The target is the UPF0223 protein SAR1071 from Staphylococcus aureus: MEYEYPIDLDWSNEEMILVINFFNHVEKYYESGVTAGDFMDAYKRFKEIVPAKAEEKQIFNTFEKSSGYNSYKAVQDVKTHSEEQRVTAKK

The starting design is a 91-residue minibinder: SEEERMEEHLRKILKILVYSLYKLMGREANEVLAENPNPEIEAVHDEADVKLEEWKEQAKDADIDELFEIIQNMKDLHKEVKAAVAAILAQ

The predicted pose of the binder on its target:
């Protein structure tokens, strides 16, 4: 894998860590399943770093090119579940 | 313990971050050289690549404190490289 994670050198170390943590949850969603609460907590922290929708879309597209995982679809699916529920990508 | 689990998770993320910085800085160097084929600029990046490779390898067995130090060193090196390249281009 040539690009595992979209990071920005202007971010602090803590911000980079939180962004990587969010994408680790997207990976879990597709590969093994994730607790909805944990996923949405990681997404909230990501949104604090990347509040603009246009920038989020660009970062999500970059990660999808390297991983094949659609982060937007993951977020939309997980949002519809209660925080205790385990959620895995359809199929 | 939960504390040990959190530290293990952080250590994993920091290793991912080291590798991500390694890949990002390598790609950036290639782009700069493609636009500015210059032996002096190439030498700056070749010298940096030695350090980057060493840190990438060290990260494999590093603890959390060592990983934060490696990340800081890589970010510092990135700044040094950009400044050196800018100085060459300003000549």
């Amino acid at each position: 894998m040539e690009y595992e994670y979209p990071i920005d050198l202007d971010w602090s170390n803590e911000e980079m860590i939180l962004v990587i943590n969010f994408f680790n949850h997207v990976e879990k969603y597709y590969e093994s399943g994730v607790t909805a609460g944990d996923f949405m907590d990681a997404y909230k922290r990501f949104k604090e770093i990347v509040p603009a929708k246009a920038e989020e879309k660009q970062i999500f597209n970059t990660f999808e090119k390297s991983s094949g995982y659609n982060s937007y679809k993951a977020v939309q699916d997980v949002k519809t579940h209660s925080e205790e529920q385990r959620v895995t990508a359809k199929k | 313990s939960e504390e040990e689990r959190m530290e293990e998770h952080l250590r994993k993320i920091l290793k991912i971050l080291v590798y991500s910085l390694y890949k990002l800085m390598g790609r950036e160097a290639n782009e700069v050289l493609a636009e500015n084929p210059n032996p002096e600029i190439e030498a700056v990046h070749d010298e940096a690549d030695v350090k980057l490779e060493e840190w990438k390898e060290q990260a494999k067995d590093a603890d959390i404190d060592e990983l934060f130090e490696i990340i800081q060193n890589m970010k510092d090196l990135h700044k040094e490289v950009k400044a050196a390249v800018a100085a060459i281009l300003a000549q």

The site on the target has two parts. A helical face presents nonpolar Met16, Ile17 and Ile20 beside polar Asn13, Asn21 and Asn24, while a loop stretch from Glu2 to Ser12 offers acidic, aromatic and aliphatic side chains. The binder meets both with its first and third helices.

All structures and binding effects here are computed estimates that would need confirming by experiment. Each round makes one or more replacements in the baseline, the best design so far.

## Round 1: S20Y

With S20Y in the binder's first helix, predicted binding drops sharply. Binder Ser20 rests against target Ile7. Tyrosine keeps that contact, hydrogen-bonds to the same residue's backbone and reaches target Leu9, but binder Leu21 and Leu24 both lose target Ile7. The ring probably gains its contacts at its neighbours' expense, and the baseline keeps serine.

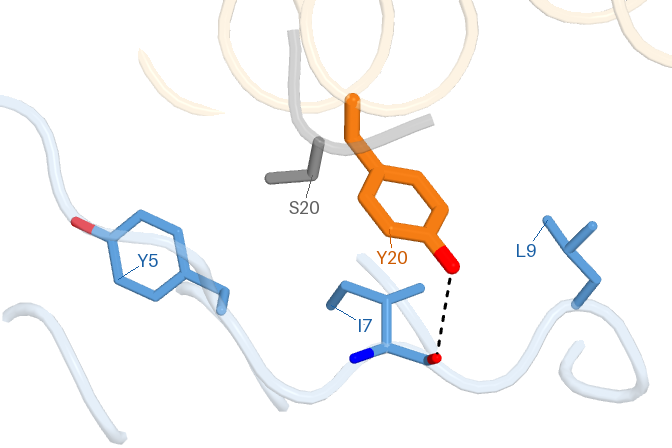
S20Y, with the old side chain in gray, the new one in orange, and target Tyr5, Ile7 and Leu9 in blue. Each close-up shows one of several predicted models, with close polar atoms joined by dashes; the text counts only contacts that most of the models share.

## Round 2: L17I

L17I is predicted to make the binder more potent at binding the target. Leucine at this first-helix position touches target Met16 and Ile20. Isoleucine adds target Ile17, and binder Leu21 picks up target Leu9. The two side chains are equal in size, so branching nearer the backbone seems to fit this nonpolar patch better. This variant becomes the baseline.

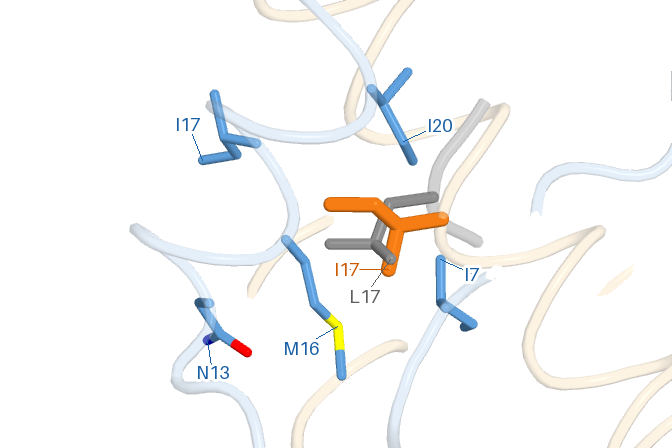
L17I among target Ile7, Asn13, Met16, Ile17 and Ile20.

## Round 3: I16M, S20W, L24M

The first helix is modified through I16M, S20W and L24M, and computed affinity falls steeply. Binder Met16 keeps target Tyr5 but loses Ile20, while binder Met24 stays on target Leu9. Binder Trp20 spreads from target Ile7 onto Leu9, and binder Leu21 and His78 lose their hold there. This resembles the apparent crowding in round 1, though no replacement is isolated. None is kept.

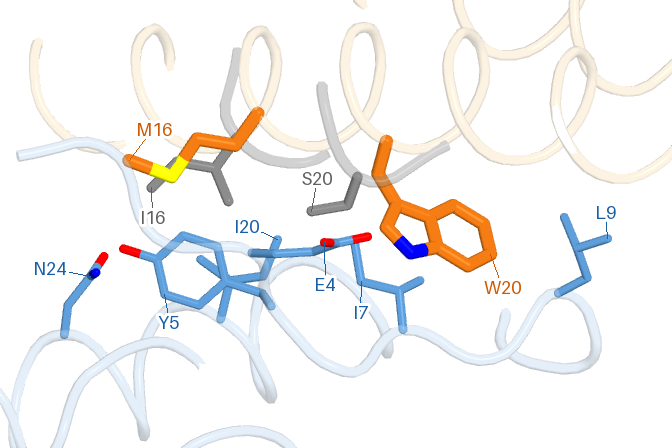
I16M and S20W with target Tyr5, Ile7, Leu9 and Ile20.

## Round 4: H9M, F68R

The H9M, F68R variant shows far poorer predicted binding. In the baseline, binder His9 hydrogen-bonds to target Asn21, and binder Phe68, in the third helix, covers target Ile17. The variant cannot be placed reliably, so its contacts are unknown. Losing a hydrogen bond or bringing charge to a nonpolar patch could each be costly. The baseline stands.

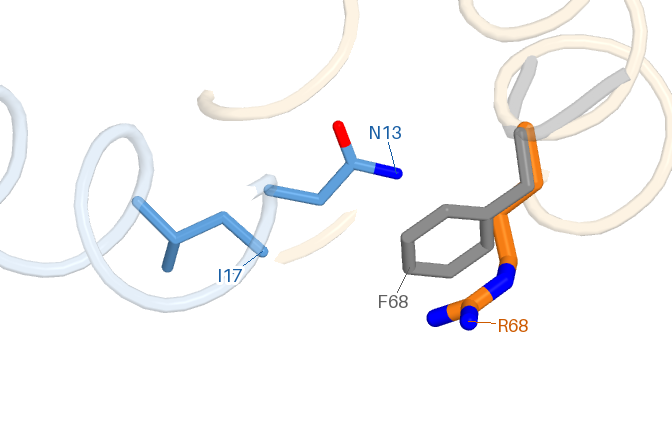
F68R near target Asn13 and Ile17, with the variant laid onto the baseline's pose.

## Round 5: H9F, I17P, I71A

With H9F, I17P and I71A, modelled binding drops sharply, and no dependable bound arrangement emerges. The replacements remove binder His9's hydrogen-bonding group, alter its contact residue for target Met16, Ile17 and Ile20, and shorten binder Ile71, which grazes target Asn13. Proline tends to disrupt helices, making it a plausible but unproven cause. All three are discarded.

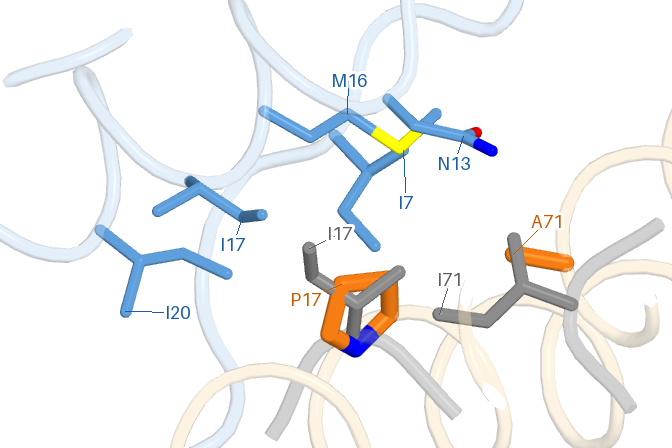
I17P and I71A with target Asn13, Met16, Ile17 and Ile20.

## Round 6: I13V, I16M, R27H

I13V, I16M and R27H are expected to leave binding about as strong as the baseline's. Shortening binder Ile13 loses target Asn21, and binder Arg27's salt bridge to target Glu4 becomes a histidine hydrogen bond. In return, binder Met16, Tyr19 and Ser20 gain target Asn24, Tyr3 and Tyr5, respectively. Gains and losses along the first helix may cancel, and the baseline is unchanged.

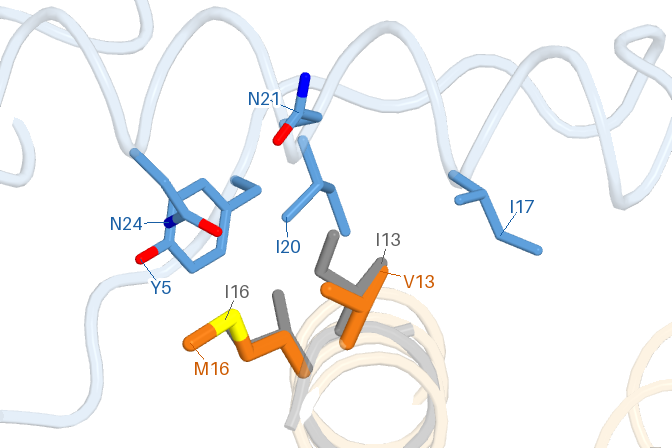
I13V and I16M facing target Tyr5, Ile17, Ile20, Asn21 and Asn24.

## Round 7: I16R, L24E, F68R

The binder takes I16R, L24E and F68R, and its predicted affinity falls far below the baseline's. Binder Ile16 ordinarily lies against target Tyr5 and Ile20, while binder Leu24 and Phe68 meet target Leu9 and Ile17. The variant has no trustworthy pose to inspect, but the cost of burying charges on nonpolar surfaces is a likely explanation. Nothing carries forward.

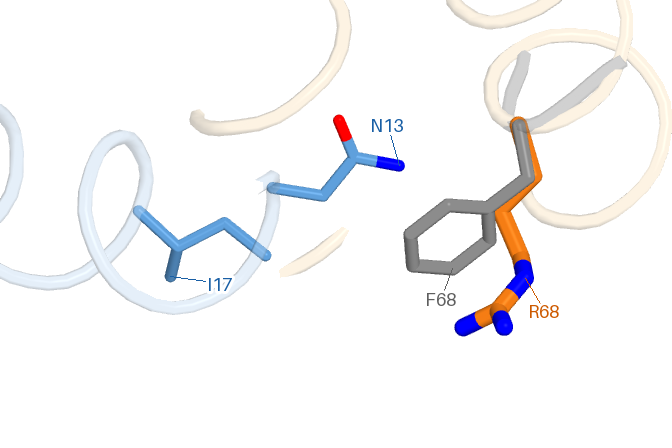
F68R beside target Asn13 and Ile17, with the variant superimposed on the baseline's pose.

## Round 8: E8A

The E8A variant shows essentially unchanged binding in the model. Neither glutamate nor alanine at this first-helix position makes a lasting contact with the target, which probably explains why removing the charge matters little. The baseline keeps Glu8.

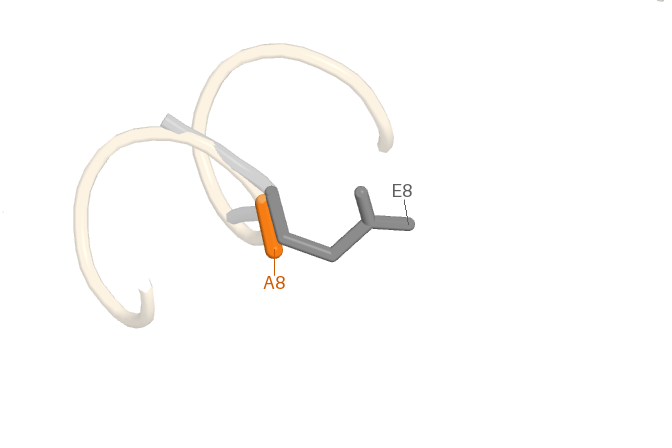
E8A, with no target residue close enough to draw.

## Round 9: I17L, L21Y, F68Y

With I17L, L21Y and F68Y, computed binding drops steeply. Binder Leu17 gives up target Ile17, although binder Tyr68 still touches it, and binder Tyr21 trades target Ile7 for Met16. Binder Lys75 loses both target Met16 and its hydrogen bond to the Trp11 backbone. Undoing round 2 probably contributes, and the ring at position 21 may displace the lysine. The baseline stays.

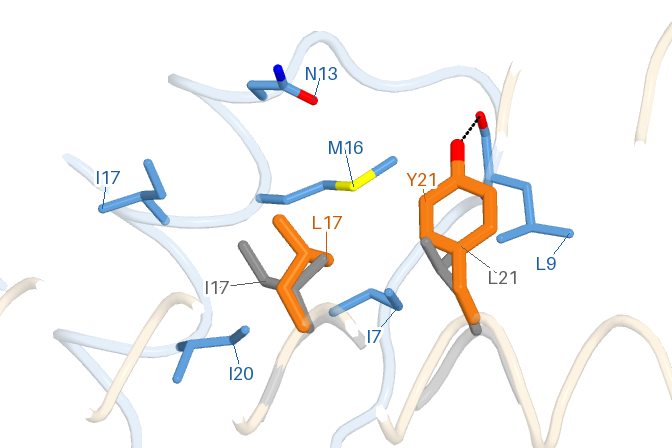
I17L and L21Y with target Ile7, Leu9, Met16, Ile17 and Ile20.

## Round 10: I16Q, Y19L

I16Q and Y19L are predicted to strengthen binding. Binder Gln16 preserves isoleucine's packing against target Tyr5 and Ile20 and adds hydrogen bonds to target Tyr5 and Asn24. Binder Leu19 touches target Glu2, where tyrosine has no steady partner. Binder Ile17 also reaches target Ile7, and binder Ser20 bonds to the backbone of target Tyr5.

Glutamine's nonpolar stem and polar tip seem suited to this mixed surface, though the two replacements are not tested apart. Both enter the baseline.

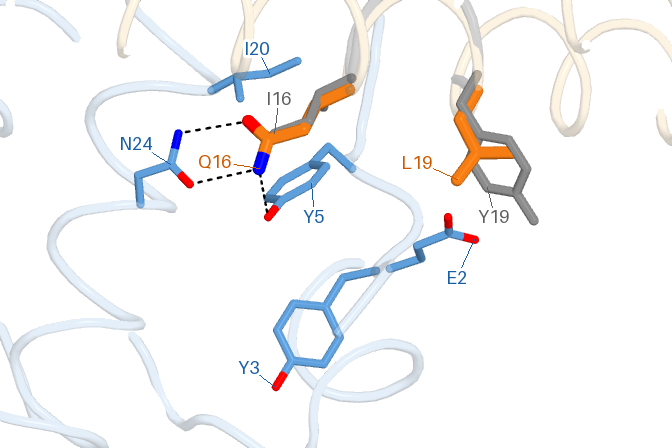
I16Q and Y19L with target Glu2, Tyr3, Tyr5, Ile20 and Asn24.

## Round 11: I13V, L19E, L21F

The binder is modified through I13V, L19E and L21F, and its modelled affinity falls sharply. Binder Val13 again loses target Asn21, and binder Glu19 puts a negative charge near target Glu2. Binder Phe21 adds target Met16, while binder Ile17 loses target Ile7. Since I13V is tolerated in round 6, repulsion and added bulk are the likelier causes. None of the three is kept.

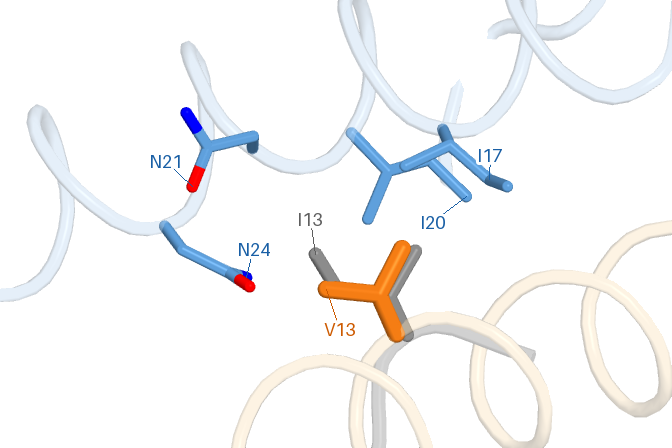
I13V opposite target Ile17, Ile20, Asn21 and Asn24.

## Round 12: R11E, L19Y, L21A

The R11E, L19Y, L21A variant shows better predicted binding. Binder Tyr19 keeps target Glu2 and adds Tyr3. Binder Ala21 only brushes target Ile7 and Leu9, which leucine covers, but binder Met25 now reaches that Leu9. Binder Ile17 loses target Ile7, and position 11 has no steady contact either way. The broader tyrosine may help, as might the change in charge. All three join the baseline.

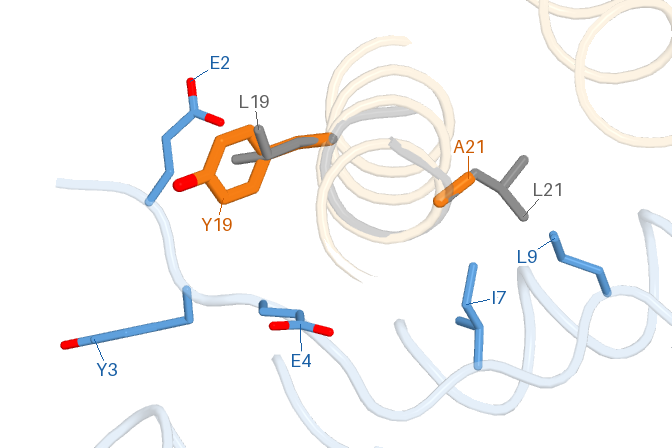
L19Y and L21A along target Glu2, Tyr3, Glu4, Ile7 and Leu9.

## Round 13: Q16W

With Q16W, binding drops greatly in the model. Tryptophan still lies against target Tyr5 and Ile20 but loses glutamine's hydrogen bonds to target Tyr5 and Asn24. Binder His9 and Ile13 also part from target Asn21, suggesting that the large ring disturbs the neighbouring fit. The baseline retains Gln16.

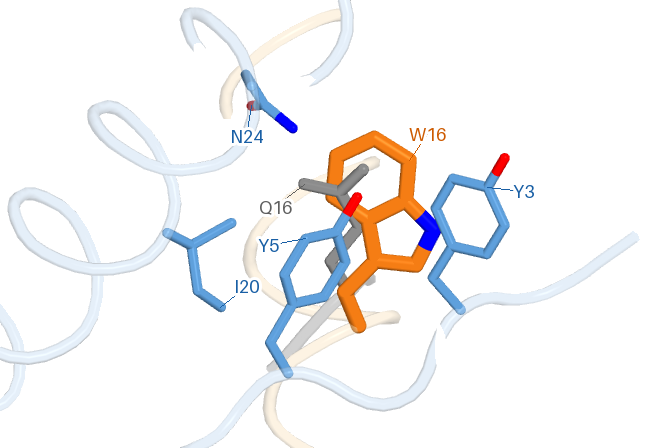
Q16W among target Tyr3, Tyr5, Ile20 and Asn24.

## Round 14: E28T, A43E

E28T and A43E are expected to leave the binder about equally potent at binding. These positions, in its first and second helices, have no persistent target contact before or after, which fits the neutral result. Neither replacement is adopted.

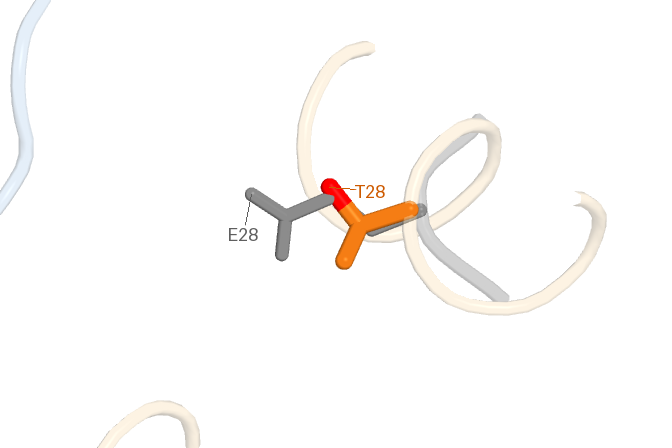
E28T, with no target residue near enough to appear.

## Round 15: I71E

The binder's third helix takes I71E, and predicted affinity falls. Both isoleucine and glutamate merely skim target Asn13 and Met16, but binder Lys75 loses its hydrogen bond to target Asn13. Binder Ile71 may help position that lysine, one helical turn away, and it stays in the baseline.

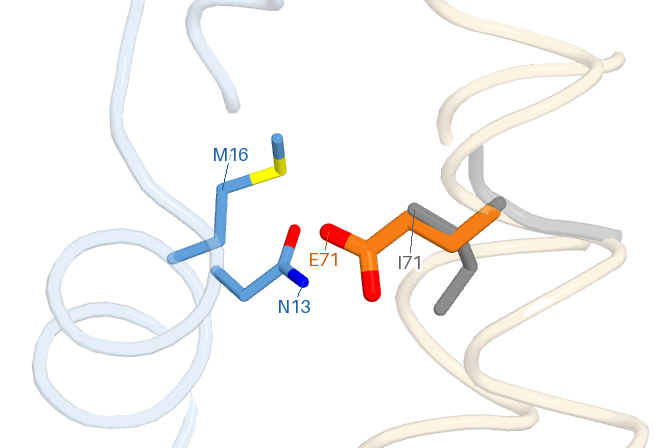
I71E beside target Asn13 and Met16.

## Round 16: A21L

The A21L variant shows about the same computed binding. Leucine regains target Ile7 and Leu9, and binder Ile17 recovers target Ile7, but binder Met25 loses target Leu9. The two arrangements appear interchangeable, so the gain in round 12 probably comes from L19Y, R11E or both. The baseline keeps Ala21.

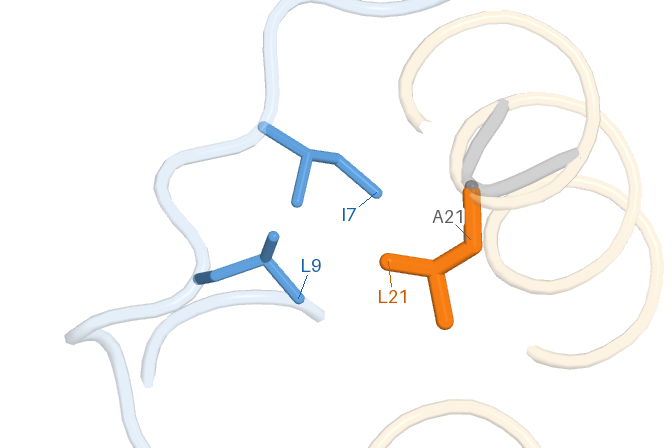
A21L next to target Ile7 and Leu9.

## Round 17: I71Q

With I71Q, modelled binding drops. Unlike isoleucine, glutamine settles against target Asn13 and hydrogen-bonds to it, yet binder Lys75 again loses its own bond there. Neutral glutamine and charged glutamate share this loss, which points to a disturbed lysine more than to charge alone. The baseline retains Ile71.

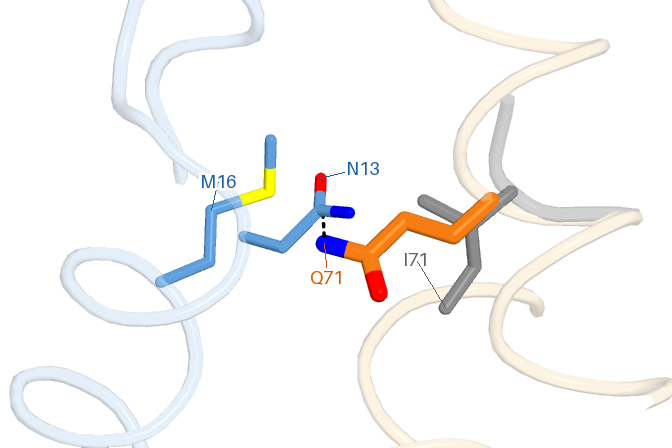
I71Q beside target Asn13 and Met16.

## Round 18: I17V, S20F, F68M

I17V, S20F and F68M are predicted to make binding much weaker. Binder Val17 and Met68 both lose target Ile17. Binder Phe20 extends to target Tyr3 and Glu4 but cannot form serine's bond to the target Tyr5 backbone, and binder Tyr19 loses target Tyr3. Thinner packing on the helix and crowding at the loop may both contribute. The baseline stands.

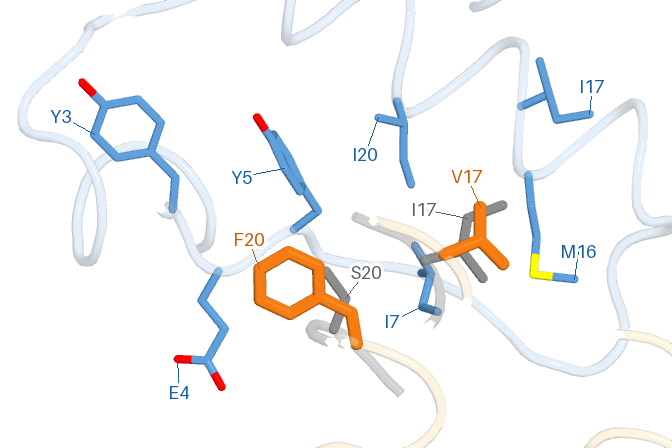
S20F and I17V with target Tyr3, Glu4, Tyr5, Ile7, Met16, Ile17 and Ile20.

## Round 19: L10D

The binder is modified through L10D, and its computed affinity falls. Binder Leu10, in the first helix, rests on target Ile17, whereas aspartate finds no steady partner. A short, charged side chain presumably covers this nonpolar surface poorly, and leucine is kept.

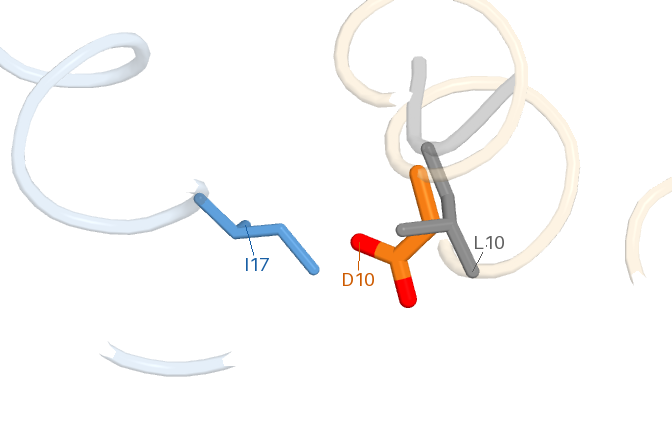
L10D near target Ile17.

## The resulting design and its interface

The best design overall is the baseline set in round 12: SEEERMEEHLEKILKQIVYSAYKLMGREANEVLAENPNPEIEAVHDEADVKLEEWKEQAKDADIDELFEIIQNMKDLHKEVKAAVAAILAQ

It differs from the start by R11E, I16Q, L17I and L21A, with Tyr19 restored, and its predicted binding is far better.

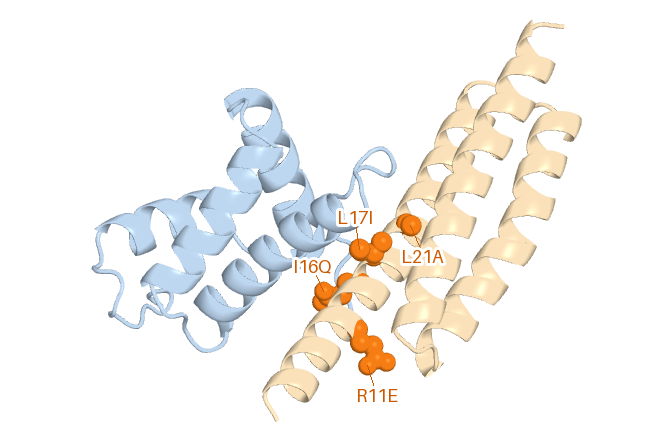
The whole final complex, with the target in pale blue, the binder in pale orange and side chains that differ from the start as orange spheres.

Against the target's helix, the predictions favor a nonpolar centre with polar edges. Binder Leu10, Ile13, Leu14, Ile17 and Phe68 surround target Ile17, with isoleucine preferred to leucine at binder position 17. On one edge, binder His9 hydrogen-bonds to target Asn21, and binder Gln16 to target Tyr5 and Asn24. On the other, binder Lys75 bonds to target Asn13 and the Trp11 backbone, apparently helped by the binder's nonpolar Ile71.

Along the target's loop, they favor a small serine at binder position 20, bonded to the backbone of target Tyr5, and accept alanine or leucine at binder position 21. Binder Tyr19 lies against target Glu2 and Tyr3, binder Arg27 pairs with target Glu4, and binder Leu24, Met25 and His78 cover target Leu9.

Single replacements in the binder argue against tyrosine at 20, tryptophan at 16, aspartate at 10, and glutamate or glutamine at 71. Combined replacements warn, less certainly, against other aromatic rings at 20 or 21, proline at 17, an acid at 19, and charges at 16, 24 or 68. Above all, the predictions favor side chains that fit the available space while leaving the neighbouring hydrogen bonds intact.